# A nanobody against a DUF2185 domain-containing protein

Our target was a DUF2185 domain-containing protein from the PVC group of bacteria, and the sequence may cover just one domain.

Target sequence: MAIAPLKPDLPNPWPFDQPPNCAVFTTVHVMRQGKAITHIFHDEDDHGWQFHYPGAKTTSDLMIVALKEIYFHDPTVIEVADLLPGWKAVRSNVGAPWKREKNEPDSPQSTLSQS

Its binding site combined a largely nonpolar patch of strands with an acidic loop, a proline-bearing loop and short helical stretches. We approached it with a nanobody.

Starting nanobody: EVQLVESGGGLVQPGGSLRLSCAASGVDLSGYNAGWFRQAPGKGREFVATHRIIRKGTRTNYADSVKGRFTISRDNAGNSVYLQMNSLRAEDTAVYYCLFFRPRYDSGAEEYFYWGQGTQVTVSS

Predicted starting complex, target first:
């Protein structure tokens, strides 16, 4: 059947609380190495978004891209575009249901990067 | 017109130090997050450091390869961000780019990324 578009149209209305050109964090594993987005964070402190594969080994793997590029890469992220600030969404793989949980400030995951 | 201009690069021996500066014009950086990335020949841009403004103050992040050797800092009055680079190694050789970005929408501006022009750092005996 038809190959999925490389660059699909953006949803209208746009479902995230940040605009399509907003800067978000992701990793080389997701964007360059074909790993699925399985962990999404909506940060309370700056309302930012992060899109991860949990096998990231170092902070050297961080990337910053526009939010629309995440959507072009994996359109299924819109399933959790209504994720509240301070929450995370986790799934086992693409196609699995998302589980939403409050992202506790003191958990190791909530402190992925420290000063 | 927004311009970000890096300076402070150059040739240095292993173990030496450099201080990179990134000065902005045409935009007020006090509301932006800052970062440094680097690119060695034939490689993609690699994350080095970020300095983010968050509700409880600021948060810095470093690549593991530079942690403990490099320090990012900000001077809002001078509309600038810095990268202090100590204990330099040959593998730190790259063009260093500053980046300013916003993780949230809080203005009428449409631009969420500004990249600098780059400054060369060469660590060689």

Every structure and outcome here came from computation, and no binding was measured in an assay. Numbering runs sequentially along each chain, without an antibody scheme. Mutations were always in the binder, and each candidate was compared with the best design so far, the reference.

## CDR3 and the strand patch

The first candidate had isoleucine in place of both Arg104 and Phe113. The arginine had rested on target His47, and the phenylalanine on target Ala23, Ile64, Val65 and Ala66. The predicted bond with the target was stronger than at the start, and this became the reference.

Ile104 lay against target Gln18, Cys22 and Gly48, with a backbone hydrogen bond to Gln18, while Ile113 only grazed target Ile64. Elsewhere, binder Arg52 and Arg59 reached the target's C-terminal tail. Neither mutation could be credited alone.

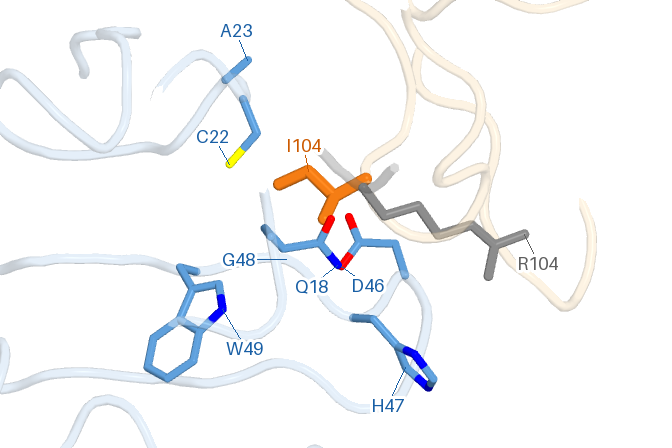
Isoleucine in place of Arg104 near target Gln18, Cys22 and His47, with the old side chain gray, the new one orange and target residues blue. These views use one predicted model apiece and draw its polar contacts as dashes; the description keeps to bonds found in a majority of the models.

Next came isoleucine in place of Phe101, which had covered target Ala23, Phe25 and Ile64, and aspartate in place of the lightly engaged Ile113. As a result, much of the predicted affinity was lost. No reliable complex emerged. Losing the ring or putting a charge beside a nonpolar patch could each have been responsible.

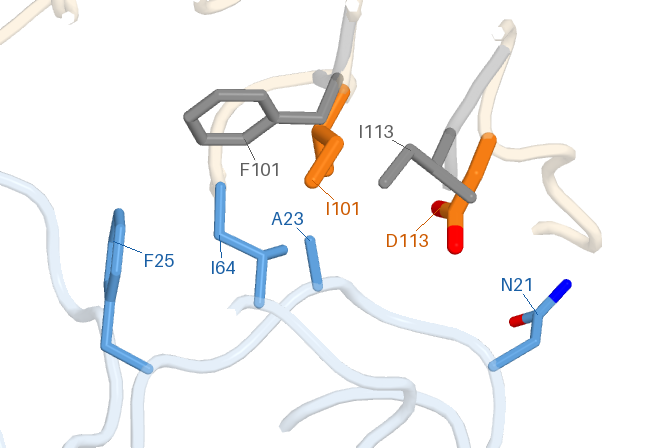
Isoleucine at 101 and aspartate at 113, laid onto the earlier pose, near target Ala23, Phe25 and Ile64.

## CDR2 and the acidic loop

We then had valine in place of Arg52, which had formed a salt bridge with target Asp46, leaned on Phe25 and hydrogen-bonded to the backbone of target Leu112. The model expected binding to fall sharply. Valine merely brushed Asp46, and binder Arg59 lost its contact with the tail's Ser115. A short, neutral side chain probably could replace neither arginine's reach nor its charge.

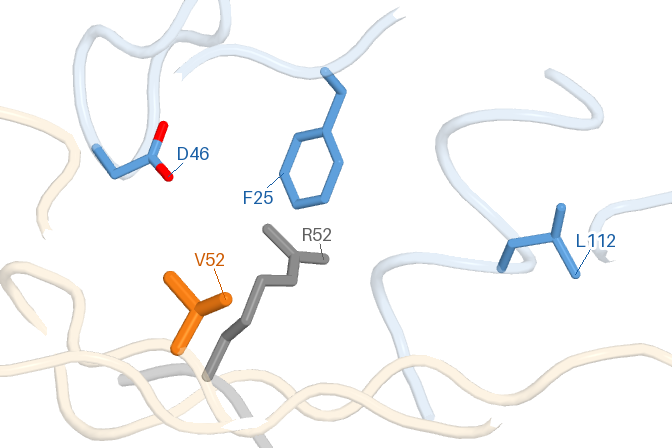
Valine in place of Arg52, with target Phe25, Asp46 and Leu112.

Another candidate carried glutamine in place of Arg55, which had lain against target Asp45, their backbones hydrogen-bonded. Against the reference, this kept predicted affinity near baseline, and the arginine stayed. Glutamine preserved both contacts and added a hydrogen bond to the backbone of target Glu44. A bond between backbones needs no particular side chain, which may explain the tolerance.

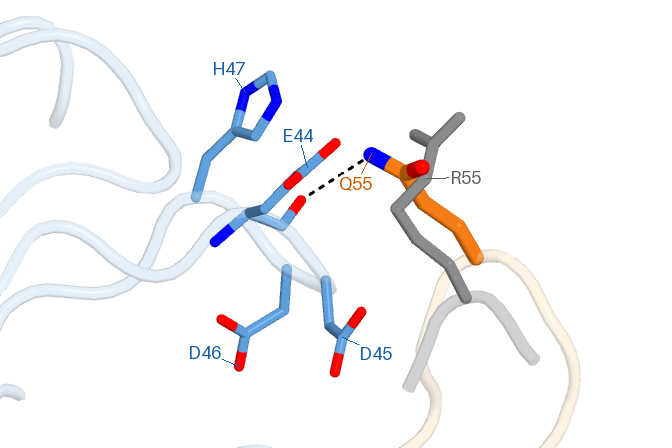
Glutamine in place of Arg55, beside target Glu44, Asp45 and His47.

## Positions 101 and 104 in CDR3

Isoleucine in place of Phe101, the residue on the strand patch, was now paired with alanine in place of Ile104, which had touched target Gln18, Cys22 and Gly48. In this variant, the modelled bond was far weaker than in the reference. There was no dependable pose to inspect, and either mutation might have been at fault.

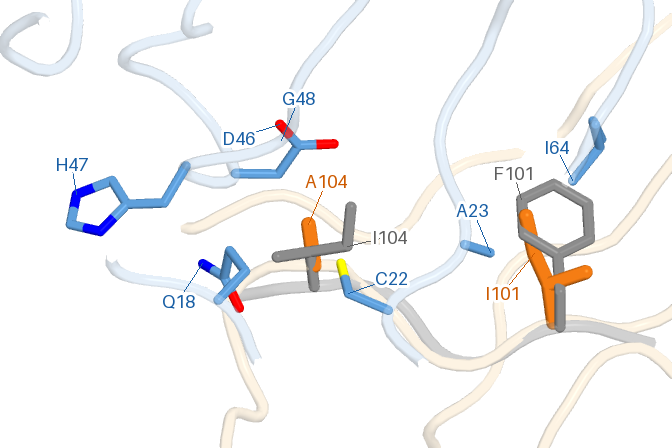
Isoleucine at 101 and alanine at 104, with target Gln18, Cys22, Ala23 and Ile64.

The following candidate had only alanine in place of Ile104, shortening the side chain against those same three target residues. As a result, predicted affinity was gained, and the mutation was carried forward. Alanine just skimmed its surroundings, while binder Tyr112 traded target Asn21 for Val65.

These contacts did not readily explain the gain, though a small residue may have let the loop settle more easily. The result did point to position 101 as the trouble in the preceding pair.

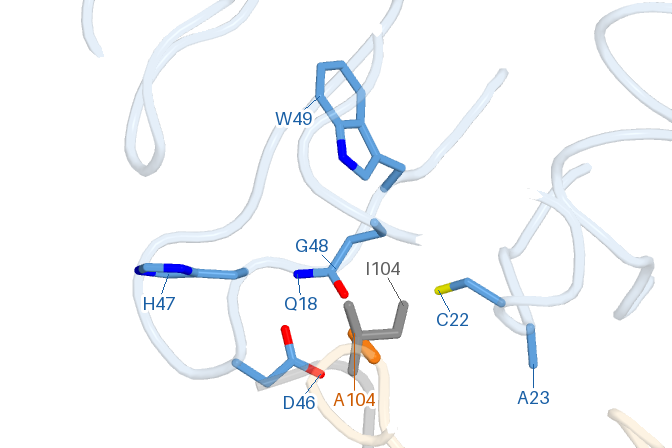
Alanine in place of Ile104, near target Gln18, Cys22 and Gly48.

## The acidic loop, the tail and the strands

Then came leucine in place of Arg59. This arginine had made a salt bridge with target Asp45, and in the tail it had hydrogen-bonded to the Ser113 backbone and touched Ser115. The model expected binding to fall steeply. Leucine lay against target Ser113 and Gln114 but made neither polar bond, which suggested that nonpolar packing was a poor substitute for charge here.

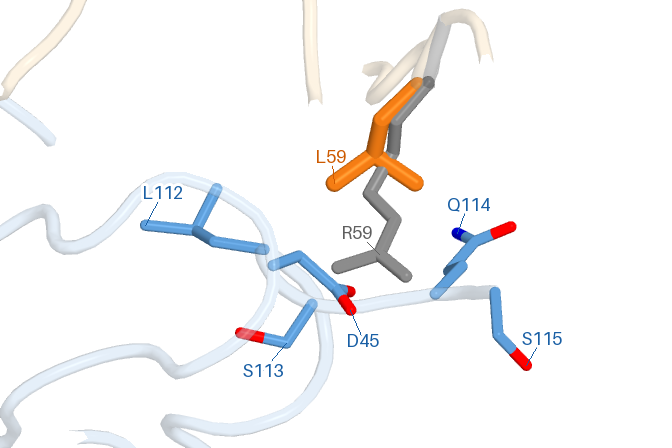
Leucine in place of Arg59, with target Asp45, Ser113 and Gln114.

Back on the strands, we had leucine in place of Phe101, the ring over target Ala23, Phe25 and Ile64. This lowered predicted affinity far below the reference. The model could not place the nanobody with confidence. Leucine is also hydrophobic, so the patch seemed to need the size or flat face of the ring.

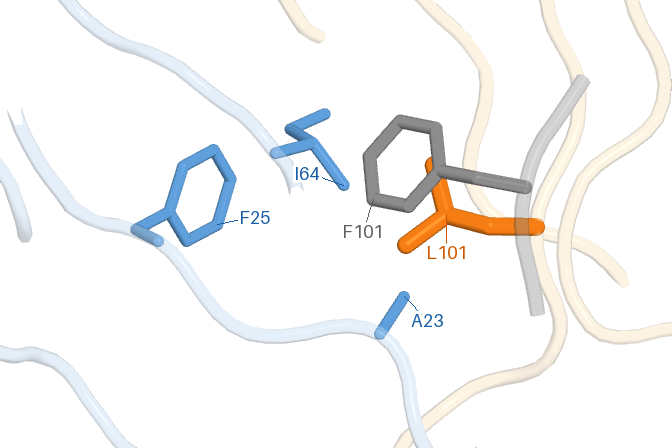
Leucine in place of Phe101, with target Ala23, Phe25 and Ile64.

The next candidate combined valine in place of Arg52 with tyrosine in place of Arg59, the partners of target Asp46 and Asp45 respectively. The computed bond was much weaker than in the reference. No convincing complex formed, plausibly because both salt bridges were gone. Valine had already been costly alone, so tyrosine's share was unknown.

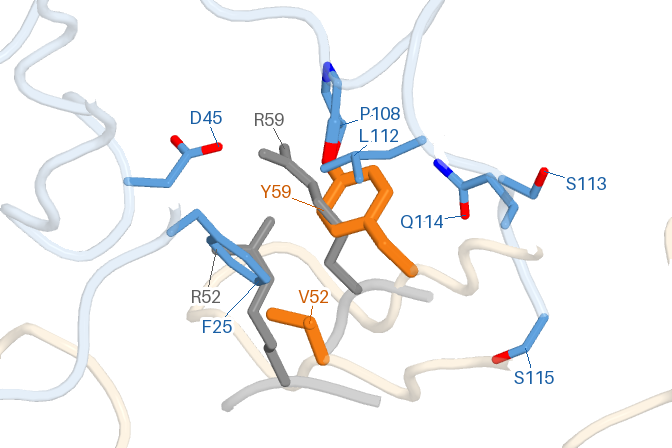
Valine at 52 and tyrosine at 59, near target Phe25, Asp45 and Gln114.

## CDR3 around target Ala23

We moved on to valine in place of Pro103, which had no consistent target contact in the reference. As a result, a large amount of predicted affinity was gained, and this became the new reference.

Valine nestled against target Ala23, Asp46 and Gly48. Binder Arg102 formed a backbone-to-backbone hydrogen bond with Ala23, Tyr105 bonded through its backbone to target Gln18, and Leu99 regained its starting contact with target Ile64. Proline restricts the backbone, so its removal may have let this stretch align with the target strand while valine filled the adjoining space.

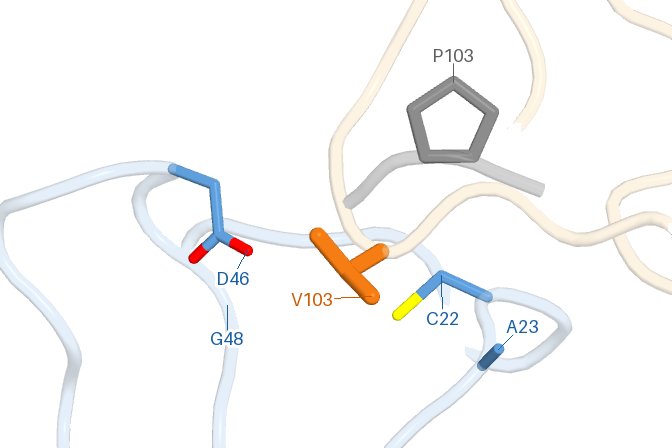
Valine in place of Pro103, among target Ala23, Asp46 and Gly48.

Then we had valine in place of Ile113, which by now rested on target Ala23 and Ala66. The model expected binding to fall a long way. Valine kept no lasting contact, and binder Leu99 came off target Ile64. Being one carbon shorter apparently left it out of reach and loosened the neighbouring packing.

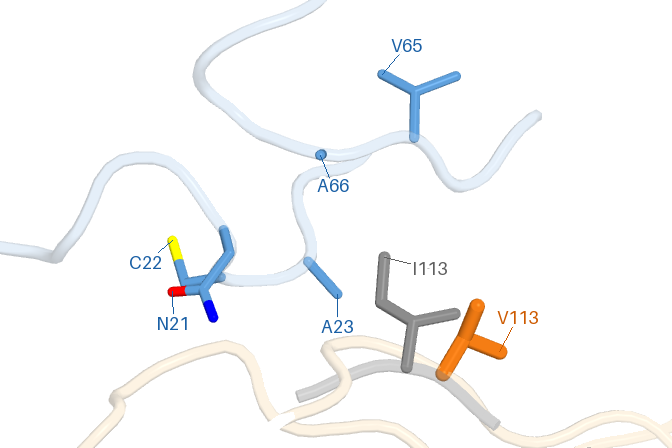
Valine in place of Ile113, near target Ala23, Val65 and Ala66.

Another candidate put asparagine in place of Val103, amid target Ala23, Asp46 and Gly48. With the reference as baseline, this lowered predicted affinity. Asparagine still touched Ala23 and hydrogen-bonded to Asp46, but lost Gly48. The new bond probably did not repay the cost of stripping water from a polar group and giving up valine's fit.

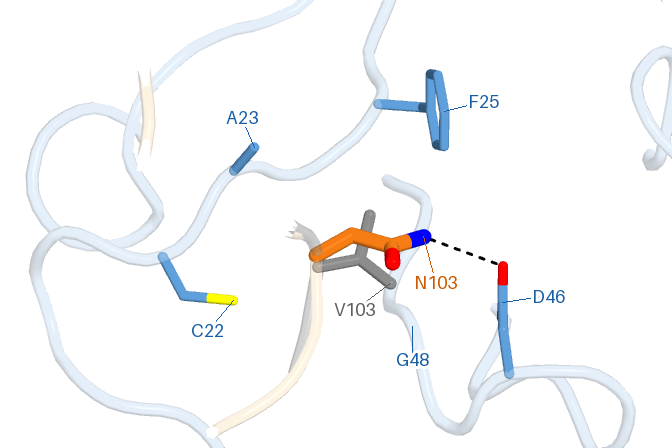
Asparagine in place of Val103, with target Ala23, Asp46 and Gly48.

Next was tryptophan in place of Ile113, the contact for target Ala23 and Ala66. The predicted bond was weaker than in the reference. Tryptophan kept both, added target Ile64 and Val65, and hydrogen-bonded to the Asn21 backbone. However, binder Glu110 lost its own bond to Asn21, and framework Phe47 left target Ser60. The bulky ring may have gained its contacts by shifting the rest of the binder.

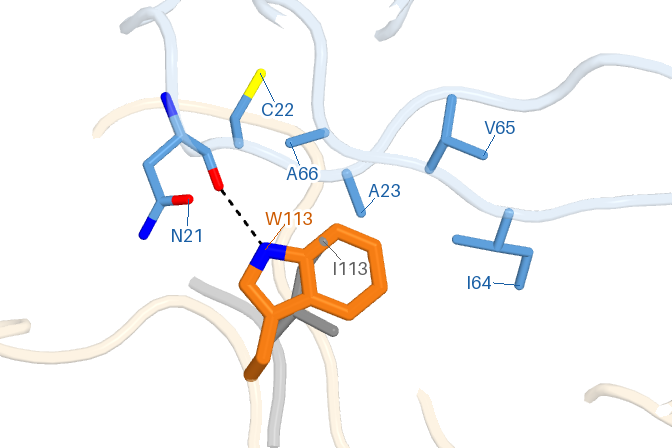
Tryptophan in place of Ile113, with target Asn21, Ala23, Ile64 and Ala66.

We then saw methionine in place of Arg102, whose only contact had been its backbone bond to target Ala23. Predicted affinity was neither appreciably gained nor lost, and the reference stood. Methionine made the same bond, suggesting that the main chain did the work here.

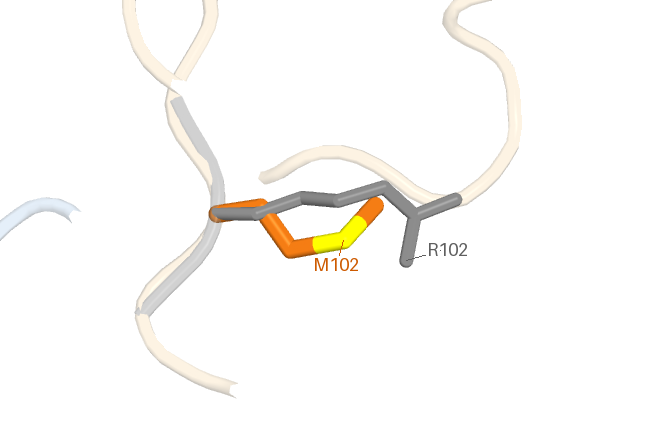
Methionine in place of Arg102, with no target residue close enough to be drawn.

The next candidate had isoleucine in place of Phe101 by itself, over target Ala23, Phe25 and Ile64. The model expected binding to fall drastically. Once more it found no trustworthy pose. This mutation was thus damaging without a partner, and together with leucine it argued that an aliphatic side chain could not stand in for the ring.

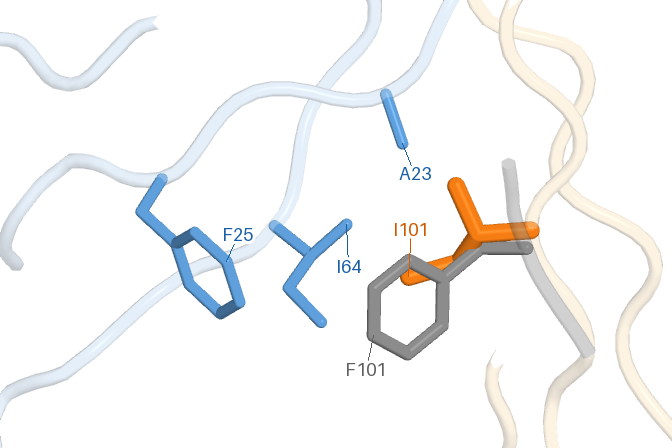
Isoleucine in place of Phe101, laid onto the earlier pose, with target Ala23, Phe25 and Ile64.

## CDR3 along the proline-bearing loop

Here we had leucine in place of Tyr112, which had stretched across target Pro19, Asn21 and Cys22. This lowered predicted affinity relative to the reference. Leucine held Asn21 and Cys22 but missed Pro19. Aromatic rings often stack well on proline, and that was the likely loss.

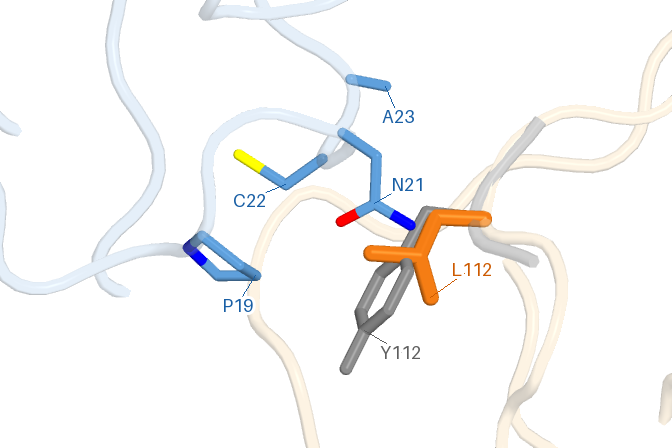
Leucine in place of Tyr112, beside target Pro19, Asn21 and Cys22.

Threonine in place of Tyr112 followed, against the same three target residues. The modelled bond was weaker than in the reference. Threonine hydrogen-bonded to the Asn21 backbone and touched Asn21 and Cys22, but it too missed Pro19, and binder Ile113 slipped off target Ala66. The added bond apparently could not make up for the ring.

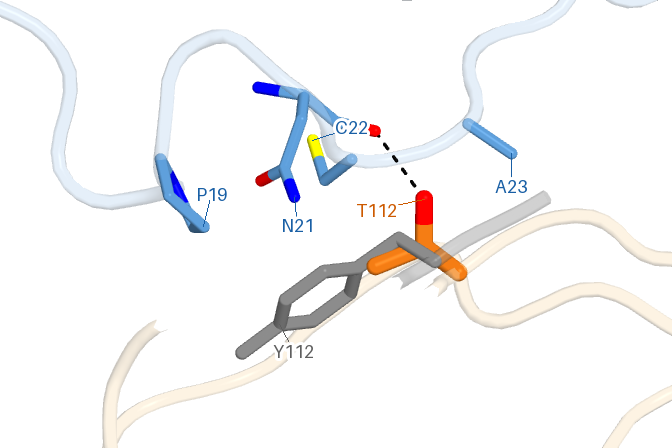
Threonine in place of Tyr112, beside target Pro19, Asn21 and Cys22.

## Target Ala23 and the acidic loop

One candidate joined tryptophan in place of Arg102, backbone-bonded to target Ala23, with threonine in place of Val103, which had touched target Ala23, Asp46 and Gly48. As a result, predicted affinity was lost. Tryptophan preserved the backbone bond, while threonine, like asparagine, bonded to Asp46 and let go of Gly48. That resemblance made polarity at 103 a suspect, but the mutations were not separated.

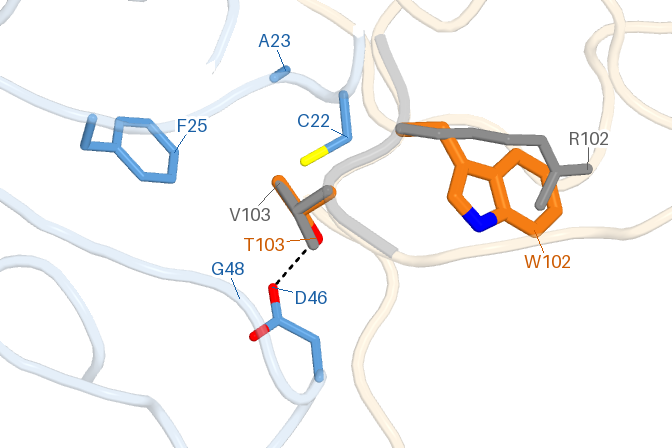
Tryptophan at 102 and threonine at 103, with target Ala23, Asp46 and Gly48.

We also had histidine in place of Arg55. Besides its contacts with target Asp45, the arginine now had a salt bridge to Glu44 and a hydrogen bond to His47. The model expected binding to hold about level, and the reference remained. Histidine dropped those two interactions but kept the backbone bond to Asp45 and added another hydrogen bond to that residue's backbone. As with glutamine, the charge seemed dispensable.

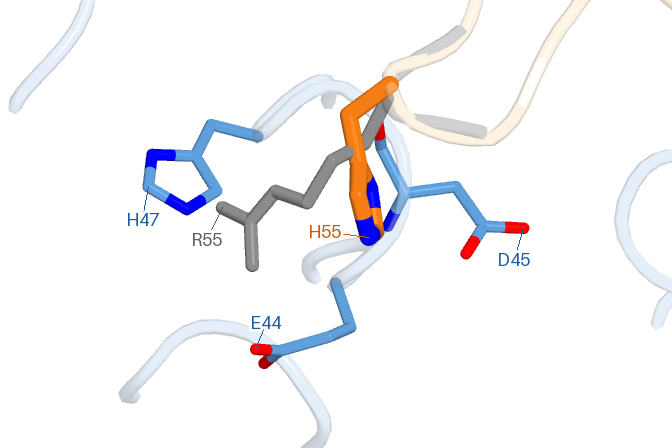
Histidine in place of Arg55, near target Glu44, Asp45 and His47.

## The whole interface

The best design had valine in place of Pro103, alanine in place of Arg104 and isoleucine in place of Phe113. It was predicted to bind far better than the start, with a confidently modelled interface.

Final nanobody: EVQLVESGGGLVQPGGSLRLSCAASGVDLSGYNAGWFRQAPGKGREFVATHRIIRKGTRTNYADSVKGRFTISRDNAGNSVYLQMNSLRAEDTAVYYCLFFRVAYDSGAEEYIYWGQGTQVTVSS

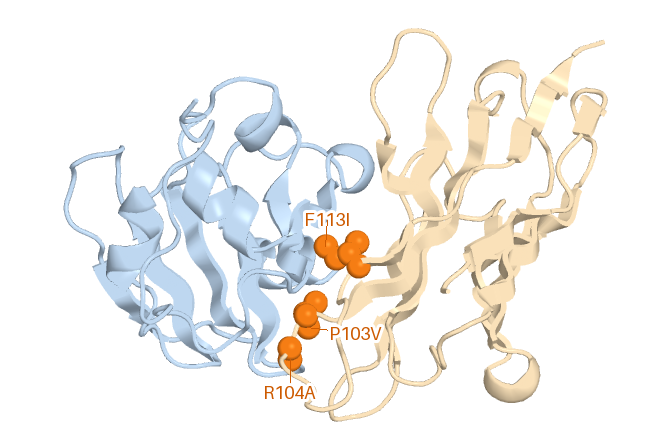
The final complex, with the target pale blue, the binder pale orange and the side chains that differ from the start as orange spheres.

So what did this target want? The predictions favored aromatic rings at binder 101, over target Ala23, Phe25 and Ile64, and at binder 112, against target Pro19. They favored arginines at binder 52 and 59, facing target Asp46 and Asp45. Within CDR3, they preferred nonpolar valine at 103, small alanine at 104, and isoleucine over valine or tryptophan at 113.

Binder positions 55 and 102 bonded through their backbones and tolerated the single substitutions tried. Framework Phe37 and Phe47 added packing on the target's 59–64 stretch but were never varied.

The things to avoid, by these predictions, were aliphatic replacements for either CDR3 ring, neutral residues at 52 or 59, proline at 103, and giving up a snug nonpolar fit for an extra hydrogen bond.